# Side-chain chemistry of a minibinder against a bacterial carrier domain

A binder to this site on a bacterial carrier domain-containing protein faces a mixed chemical problem. The target's helices expose aromatic and aliphatic side chains close to carboxylates and amides, and covering the nonpolar surface risks depriving those polar neighbors of water.

Target sequence: MTEQEILDALTRILRDLLADDSIVLTMETRRDDVDGWDSFTYVNFIAVAEMELGVRFSVTDVESFENVGAIVSQAQALRR

Starting minibinder, 93 residues: SLEEIERKYERATEKFFRELRRAVENTKKFIETIEGLIEKVEEAEGEDLEELIKKLKERIDVFIRYTPAYLEFVVRMYIENLENLAEELEALN

Folding the sequences together gives this model.
């Protein structure tokens, strides 16, 4: 999957979780940039992202993600 | 050290139960959202009813698809922490 394809998938996941079709994610987006993206929603978001992308993040990965771009890059690396 | 490993175990276990309780509470909130939509369906007519039923179906589909993944993730993160600590303990021996 391309970087943009992963980003689009993550955008759809967050829109579904927050019931907000106006959300647009970029590589620079941080949790604080999105209303309603609290720590509960973040954990759920990561879990769903794993399922949808067919990858498994480690504890270290999840703790290190500073923005959406970090998630995209690690997902892309795990998919080869 | 052994003492440090024990502290990490206690923190990981506390985090696991905290995250598990959060998962249950958030599942309840999702159900409340579905209940709210059902109430709107009961009051609606015509084209508004059709749109609300479509929305209700979509929210139920999200619930069914996402909740198992979320619960599995919470458990898996705890298991991974325990495996890491087991490796640290083996390194002390």
């Amino acid at each position: 999957m391309t970087e943009q394809e992963i980003l689009d998938a993550l955008t759809r996941i967050l829109r579904d979780l927050l019931a907000d079709d106006s959300i647009v994610l970029t590589m620079e987006t941080r949790r604080d940039d999105v209303d309603g993206w609290d720590s509960f929603t973040y954990v759920n978001f990561i879990a769903v992202a794993e399922m949808e992308l067919g990858v498994r993040f480690s504890v270290t990965d999840v703790e290190s993600f500073e923005n959406v771009g970090a998630i995209v890059s690690q997902a892309q690396a795990l998919r080869r | 050290s052994l003492e440090e490993i024990e502290r990490k175990y206690e923190r990981a276990t506390e985090k696991f139960f905290r995250e598990l309780r959060r998962a249950v509470e958030n599942t309840k909130k999702f159900i409340e959202t579905i209940e709210g939509l059902i109430e709107k369906v009961e009051e609606a007519e015509g084209e508004d009813l059709e749109e609300l039923i479509k929305k209700l179906k979509e929210r139920i589909d999200v619930f069914i698809r996402y909740t198992p993944a979320y619960l599995e993730f919470v458990v898996r993160m705890y298991i991974e922490n325990l495996e890491n600590l087991a490796e640290e303990l083996e390194a002390l021996n």

The binder's second helix runs across the site, from target Asp16, past Ala47 and Met51, to the loop bearing Arg56 and Val59. Its first helix approaches target Phe40. All structures and outcomes here are computational predictions, not measurements. Each trial modifies the working design, meaning the best variant so far, and is judged against it.

## The central patch and the Phe40 flank

Trial 1 makes the substitution F73K, and predicted target engagement is comparable to that of the starting design. Binder Phe73, on the second helix, rests against target Val43, Ile46, Ala47, Glu50 and Val62. Lysine retains the Ala47 and Glu50 contacts, forms a salt bridge with Glu50 and hydrogen-bonds to the target's Phe57 backbone, while binder Arg76 loses its own bridge to Glu50. New polar contacts may offset the lost packing. Phe73 is retained.

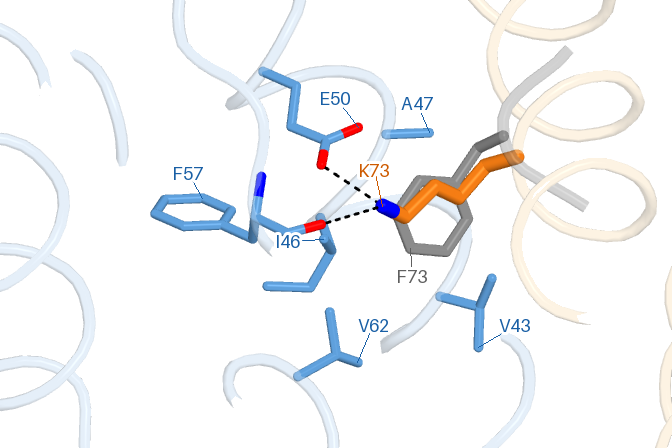
F73K, with the old side chain in gray, the new in orange and target residues, including Val43, Ala47, Glu50 and Phe57, in blue. Only one of the repeated predictions is pictured each time, with dashes for its possible hydrogen bonds; the description keeps to bonds found in a majority of the models.

In trial 2, R22L shifts predicted binding strongly in the favorable direction. On the first helix, Arg22 hydrogen-bonds to target Ser39 and lies against Phe40, whereas leucine only grazes that ring. Elsewhere, binder Ala69 gains contact with target Ala47. The sparser local contacts do not explain so large a gain, although removing a long, charged side chain may let the helices settle better. Leu22 enters the working design.

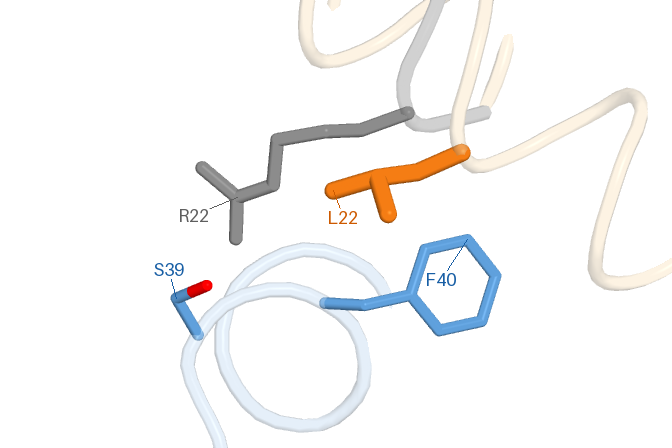
R22L beside target Ser39 and Phe40.

## The Phe40 flank and the Met51 edge

Following L22F+R65K in trial 3, the complex is predicted to be less stable. Phe22 makes fuller contact with target Phe40, and Lys65, on the second helix, preserves arginine's salt bridge to target Glu52 while adding contact with Met51. However, binder Ala69 loses its packing with target Ala47, and binder Tyr70 trades packing against Phe40 for a hydrogen bond to its backbone. Local gains may come at the expense of the central fit. Neither substitution is kept.

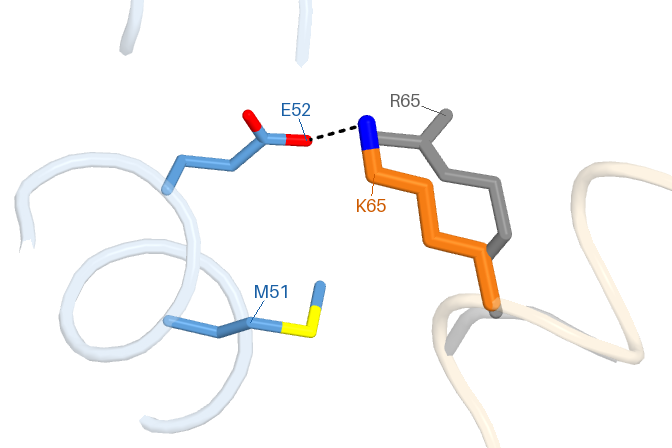
R65K beside target Met51 and Glu52.

For trial 4, the modeled complex suggests that L22A+R65W tightens binding. Alanine sits against target Phe40, which leucine only brushed. Tryptophan gives up the salt bridge to target Glu52 and makes glancing contact with Met51. That ion pair thus appears dispensable, although this trial cannot apportion the gain between the substitutions. Both are carried forward.

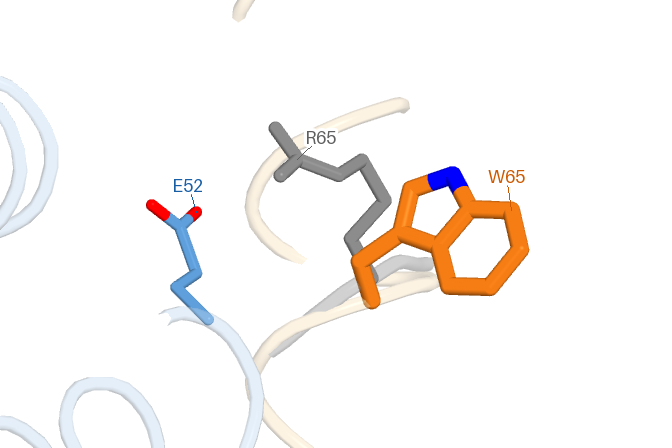
R65W with target Glu52.

## From Asp16 to the middle of the site

V62R, in trial 5, is predicted to be binding-neutral. The binder's Val62, on the second helix, leans on target Asp16, while arginine hydrogen-bonds to the backbone of Asp16 and Leu17. Binder Arg59 meanwhile loses its bond to the Asp16 backbone. One arginine seems to take over the other's role without net benefit, and the working design keeps valine.

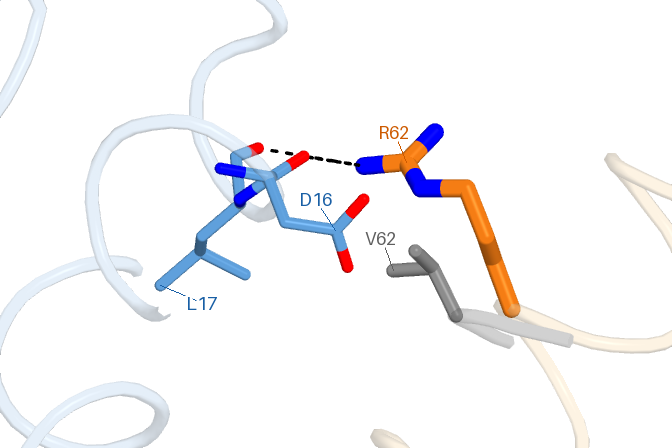
V62R near target Asp16 and Leu17.

In trial 6, the A69M change seems to hurt predicted binding severely. Ala69, in the middle of the second helix, fits against target Ala47 and Met51, whereas methionine meets Val48 and Met51. Binder Arg59, Val62 and Tyr66 all lose interactions with target Asp16. A plausible inference is that the longer side chain props apart closely apposed helices, with effects well beyond its own position. Alanine stays.

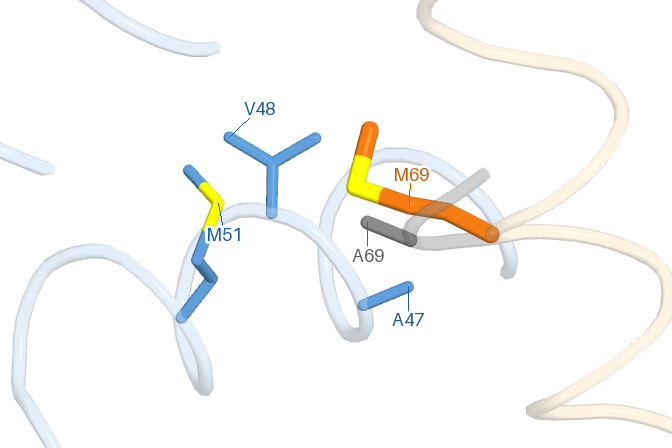
A69M facing target Ala47, Val48 and Met51.

Trial 7 introduces F30R, and computed engagement improves relative to the working design. Phe30, on the first helix, has no persistent contact with the target. Arginine lies along target Phe40 and hydrogen-bonds to Asn44, probably suiting this boundary because it combines a packing surface with hydrogen-bond donors. The backbone of binder Tyr66 also bonds to Asn44, and binder Arg59 reaches target Ala19, although the Ala69 contact with target Met51 and the Arg76 bond to target Phe57 lapse. Arg30 is adopted.

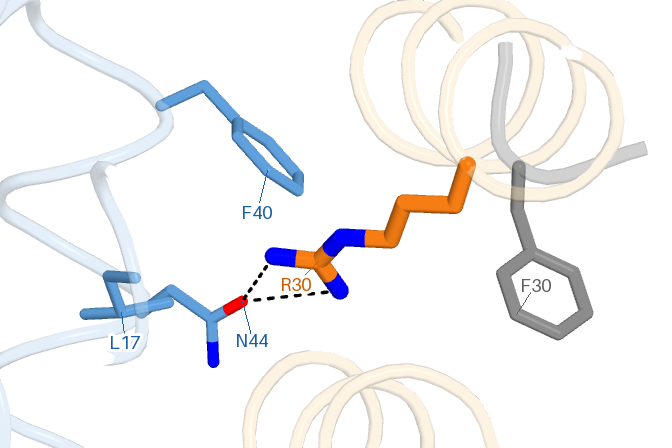
F30R with target Leu17, Phe40 and Asn44.

When placed in the working design in trial 8, W65R causes a large unfavorable shift in predicted binding. Arginine restores the salt bridge to target Glu52 in place of tryptophan's light contact with Met51. Yet binder Arg30 loses its packing with target Phe40, Tyr66 its backbone bond to target Asn44, and Ala69 its contact with target Ala47. This reversal isolates the value of Trp65, which may lie in supporting neighboring contacts more than in its own.

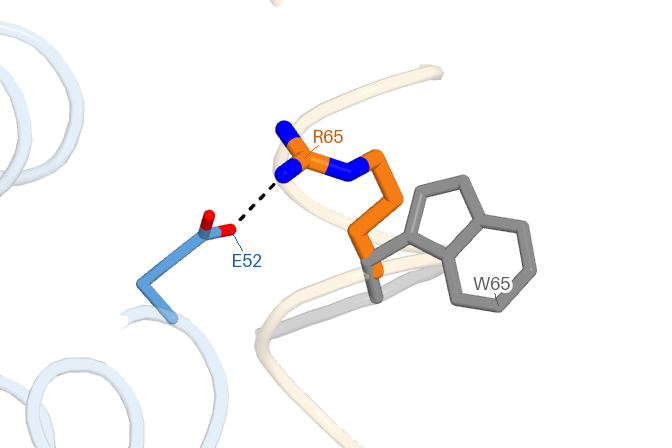
W65R with target Glu52.

## The Asp16 rim and the central helix

Following R59N+F73N in trial 9, the complex is expected to be far less stable. In the working design, Arg59 on the second helix bonds to the target's Asp16 backbone and touches Ala19, while Phe73 covers the nonpolar patch around target Ile46. The variant cannot be placed reliably on the target, so its contacts are unknown. Asparagine may be too short for the first role or too polar for the second, and neither substitution is retained.

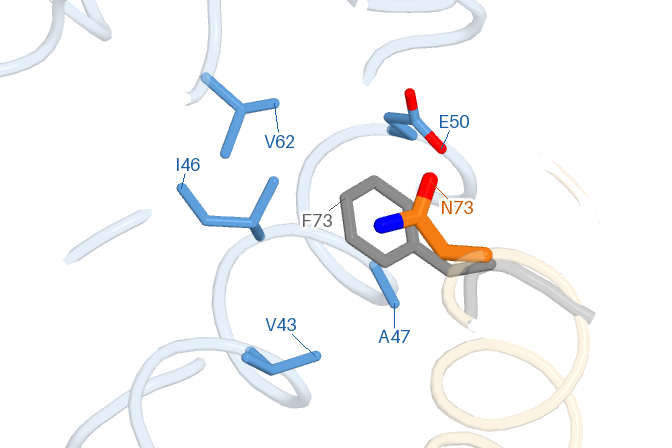
F73N laid onto the earlier design's pose, among target Val43, Ile46, Ala47, Glu50 and Val62.

In trial 10, the model suggests that R59K greatly loosens binding. Lysine conserves the positive charge but loses the hydrogen bond to the target's Asp16 backbone and only skims Ala19. Charge alone therefore seems insufficient, and the reach and hydrogen-bonding geometry of arginine's guanidinium group probably matter. Arg59 remains.

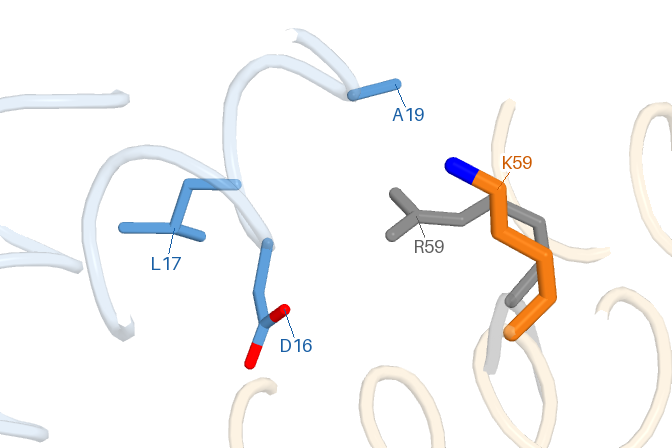
R59K near target Asp16, Leu17 and Ala19.

R59V, in trial 11, is a loss for predicted binding. Valine maintains neither of arginine's contacts with target Asp16 and Ala19, and binder Arg30 also disengages from target Phe40 and Asn44. The result again points to a specific role for arginine, which is kept, although the contacts do not explain why valine costs less than lysine.

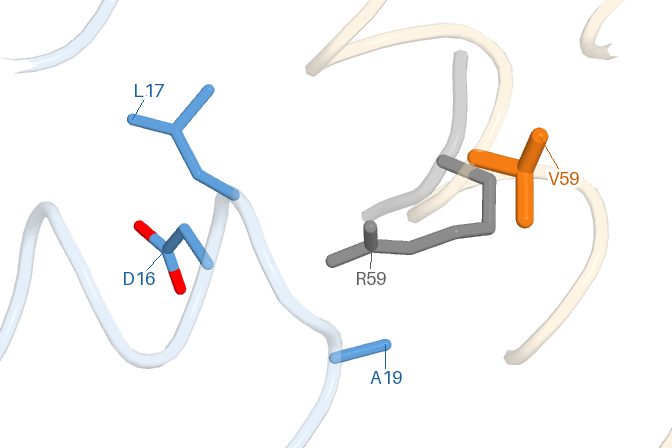
R59V near target Asp16, Leu17 and Ala19.

## The first helix and the contacts along the second

In trial 12, the N26D change seems to do considerable harm to modeled binding. Asn26, on the first helix, rests against target Phe40, whereas aspartate hydrogen-bonds to target Asn44. Binder Arg30 also leaves Phe40, and binder Arg59 and Val62 lose packing with target Ala19 and Asp16, respectively. Since the two side chains are similar in size, the likely difficulty is a negative charge, costly to desolvate, beside an aromatic ring. Asn26 is retained.

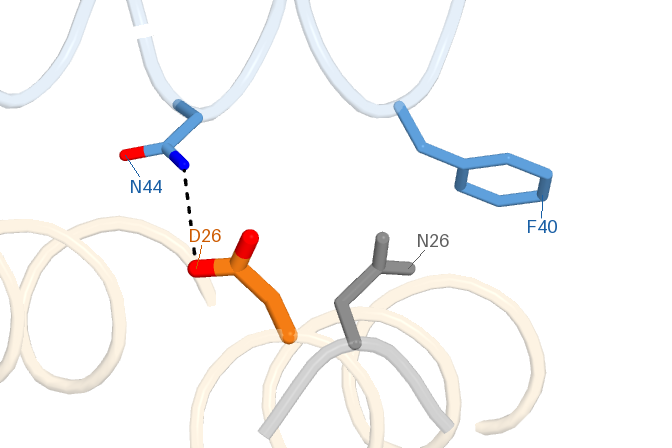
N26D with target Phe40 and Asn44.

Trial 13 combines R30K+R76L, and predicted engagement is sharply reduced. Before the change, Arg30 contacts target Phe40 and Asn44, while Arg76, on the second helix, pairs with target Glu50 and lies against the like-charged Arg56. No dependable arrangement emerges for the variant. Leucine would remove that repulsion but also the salt bridge, and lysine lacks arginine's flat, branched tip. Either could be responsible, and both arginines stay.

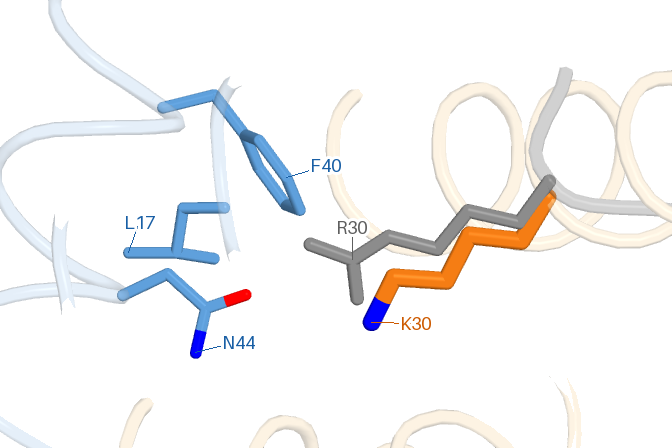
R30K laid onto the earlier design's pose, with target Leu17, Phe40 and Asn44.

Placed in the working design in trial 14, R59H+A69L shifts computed binding very unfavorably. Histidine loses arginine's hold on target Asp16 and Ala19. Leucine extends alanine's contact with target Ala47 to Val48 and Met51, but binder Arg30 releases target Phe40 and Asn44, and binder Val62 leaves Asp16. The effects cannot be separated, though they agree with the earlier penalties for replacing Arg59 and enlarging Ala69. The pair is discarded.

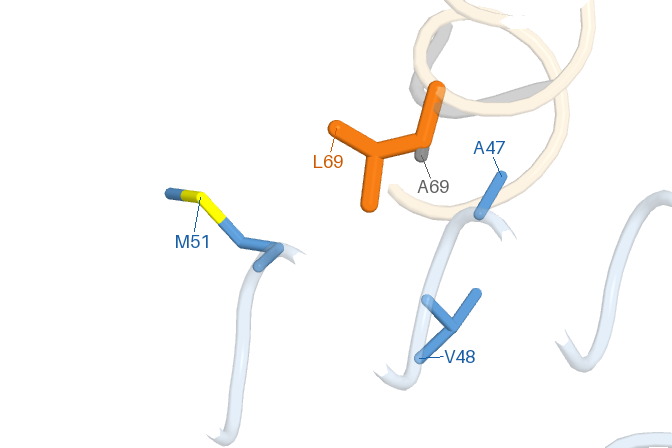
A69L facing target Ala47, Val48 and Met51.

Following A23W+E58K in trial 15, the modeled complex is more stable. On the first helix, Ala23 scarcely reaches target Phe40, whereas tryptophan lies against it. On the second, Glu58 has no lasting target contact, while lysine rests on target Asp16 and forms a salt bridge with it. Binder Tyr66 loses its hydrogen bond to Asp16 and gains contact with target Met51. Aromatic packing and charge complementarity may each contribute, but neither is tested alone. Both substitutions join the working design.

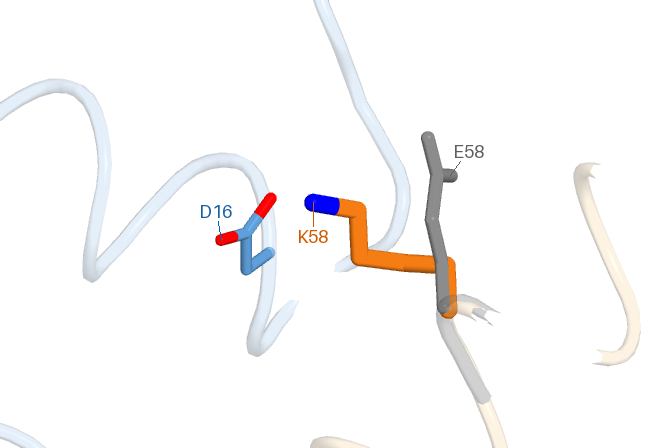
E58K beside target Asp16.

## The loop around target Val59

For trial 16, the modeled complex suggests that E80Q leaves binding essentially unchanged. Glu80, late in the second helix, contacts target Ser58 and Val59 and hydrogen-bonds to the Val59 backbone. Glutamine preserves the Val59 interactions, while both this position and binder Met77 lose contact with Ser58. The negative charge appears unnecessary, but without a gain Glu80 is kept.

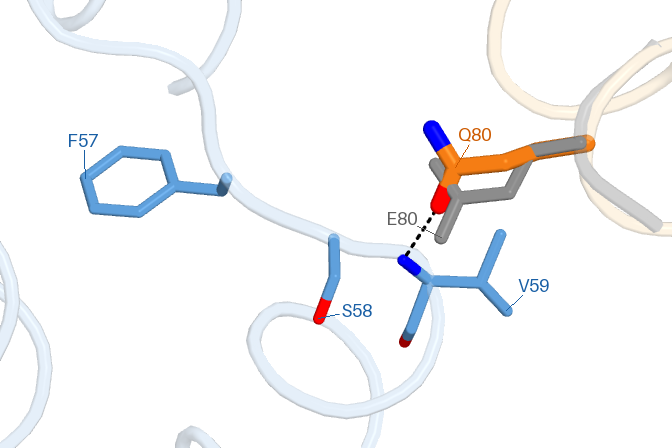
E80Q alongside target Phe57, Ser58 and Val59.

## The interface as a whole

The best design overall is the variant from trial 15, which differs from the start by R22A+A23W+F30R+E58K+R65W. It is predicted to bind far better than the starting design, and its interface is modeled with confidence.

Final sequence: SLEEIERKYERATEKFFRELRAWVENTKKRIETIEGLIEKVEEAEGEDLEELIKKLKKRIDVFIWYTPAYLEFVVRMYIENLENLAEELEALN

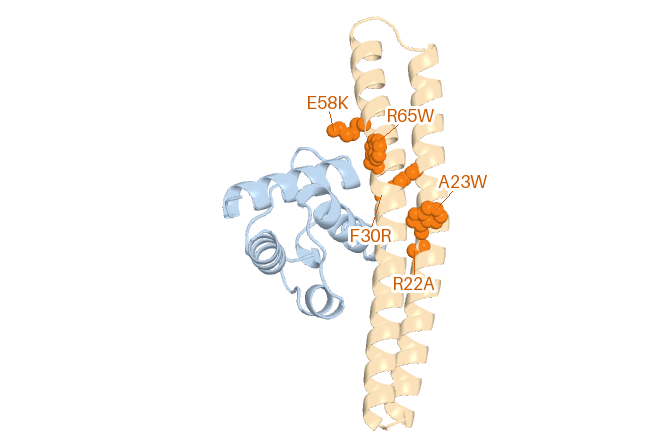
The final complex, with the target in pale blue, the binder in pale orange and side chains that differ from the start as orange spheres.

The predictions favor a second helix seated closely on the target's nonpolar face, with a small Ala69 among the aromatic Tyr66, Tyr70 and Phe73. The tyrosines are untested, and position 73 tolerates lysine. Tryptophan is preferred to arginine at binder position 65, despite its slight direct contact. Toward the target's Glu50 and the loop beyond it, binder Arg76 supplies a salt bridge, and position 80 accepts glutamate or glutamine.

Around target Phe40 and Asn44, the favored first helix offers a neutral Asn26 and an Arg30 able both to pack and to donate a hydrogen bond, with alanine or leucine in place of arginine at position 22. Near target Asp16, binder Arg59 outperforms every replacement tried. Binder Trp23 against Phe40 and Lys58 against Asp16 are favored as a pair.

The predictions argue against bulk at binder position 69, a carboxylate at 26 and even a conservative replacement at 59. They also caution against gaining a local salt bridge or hydrogen bond at the expense of packing around target Phe40 and Ala47.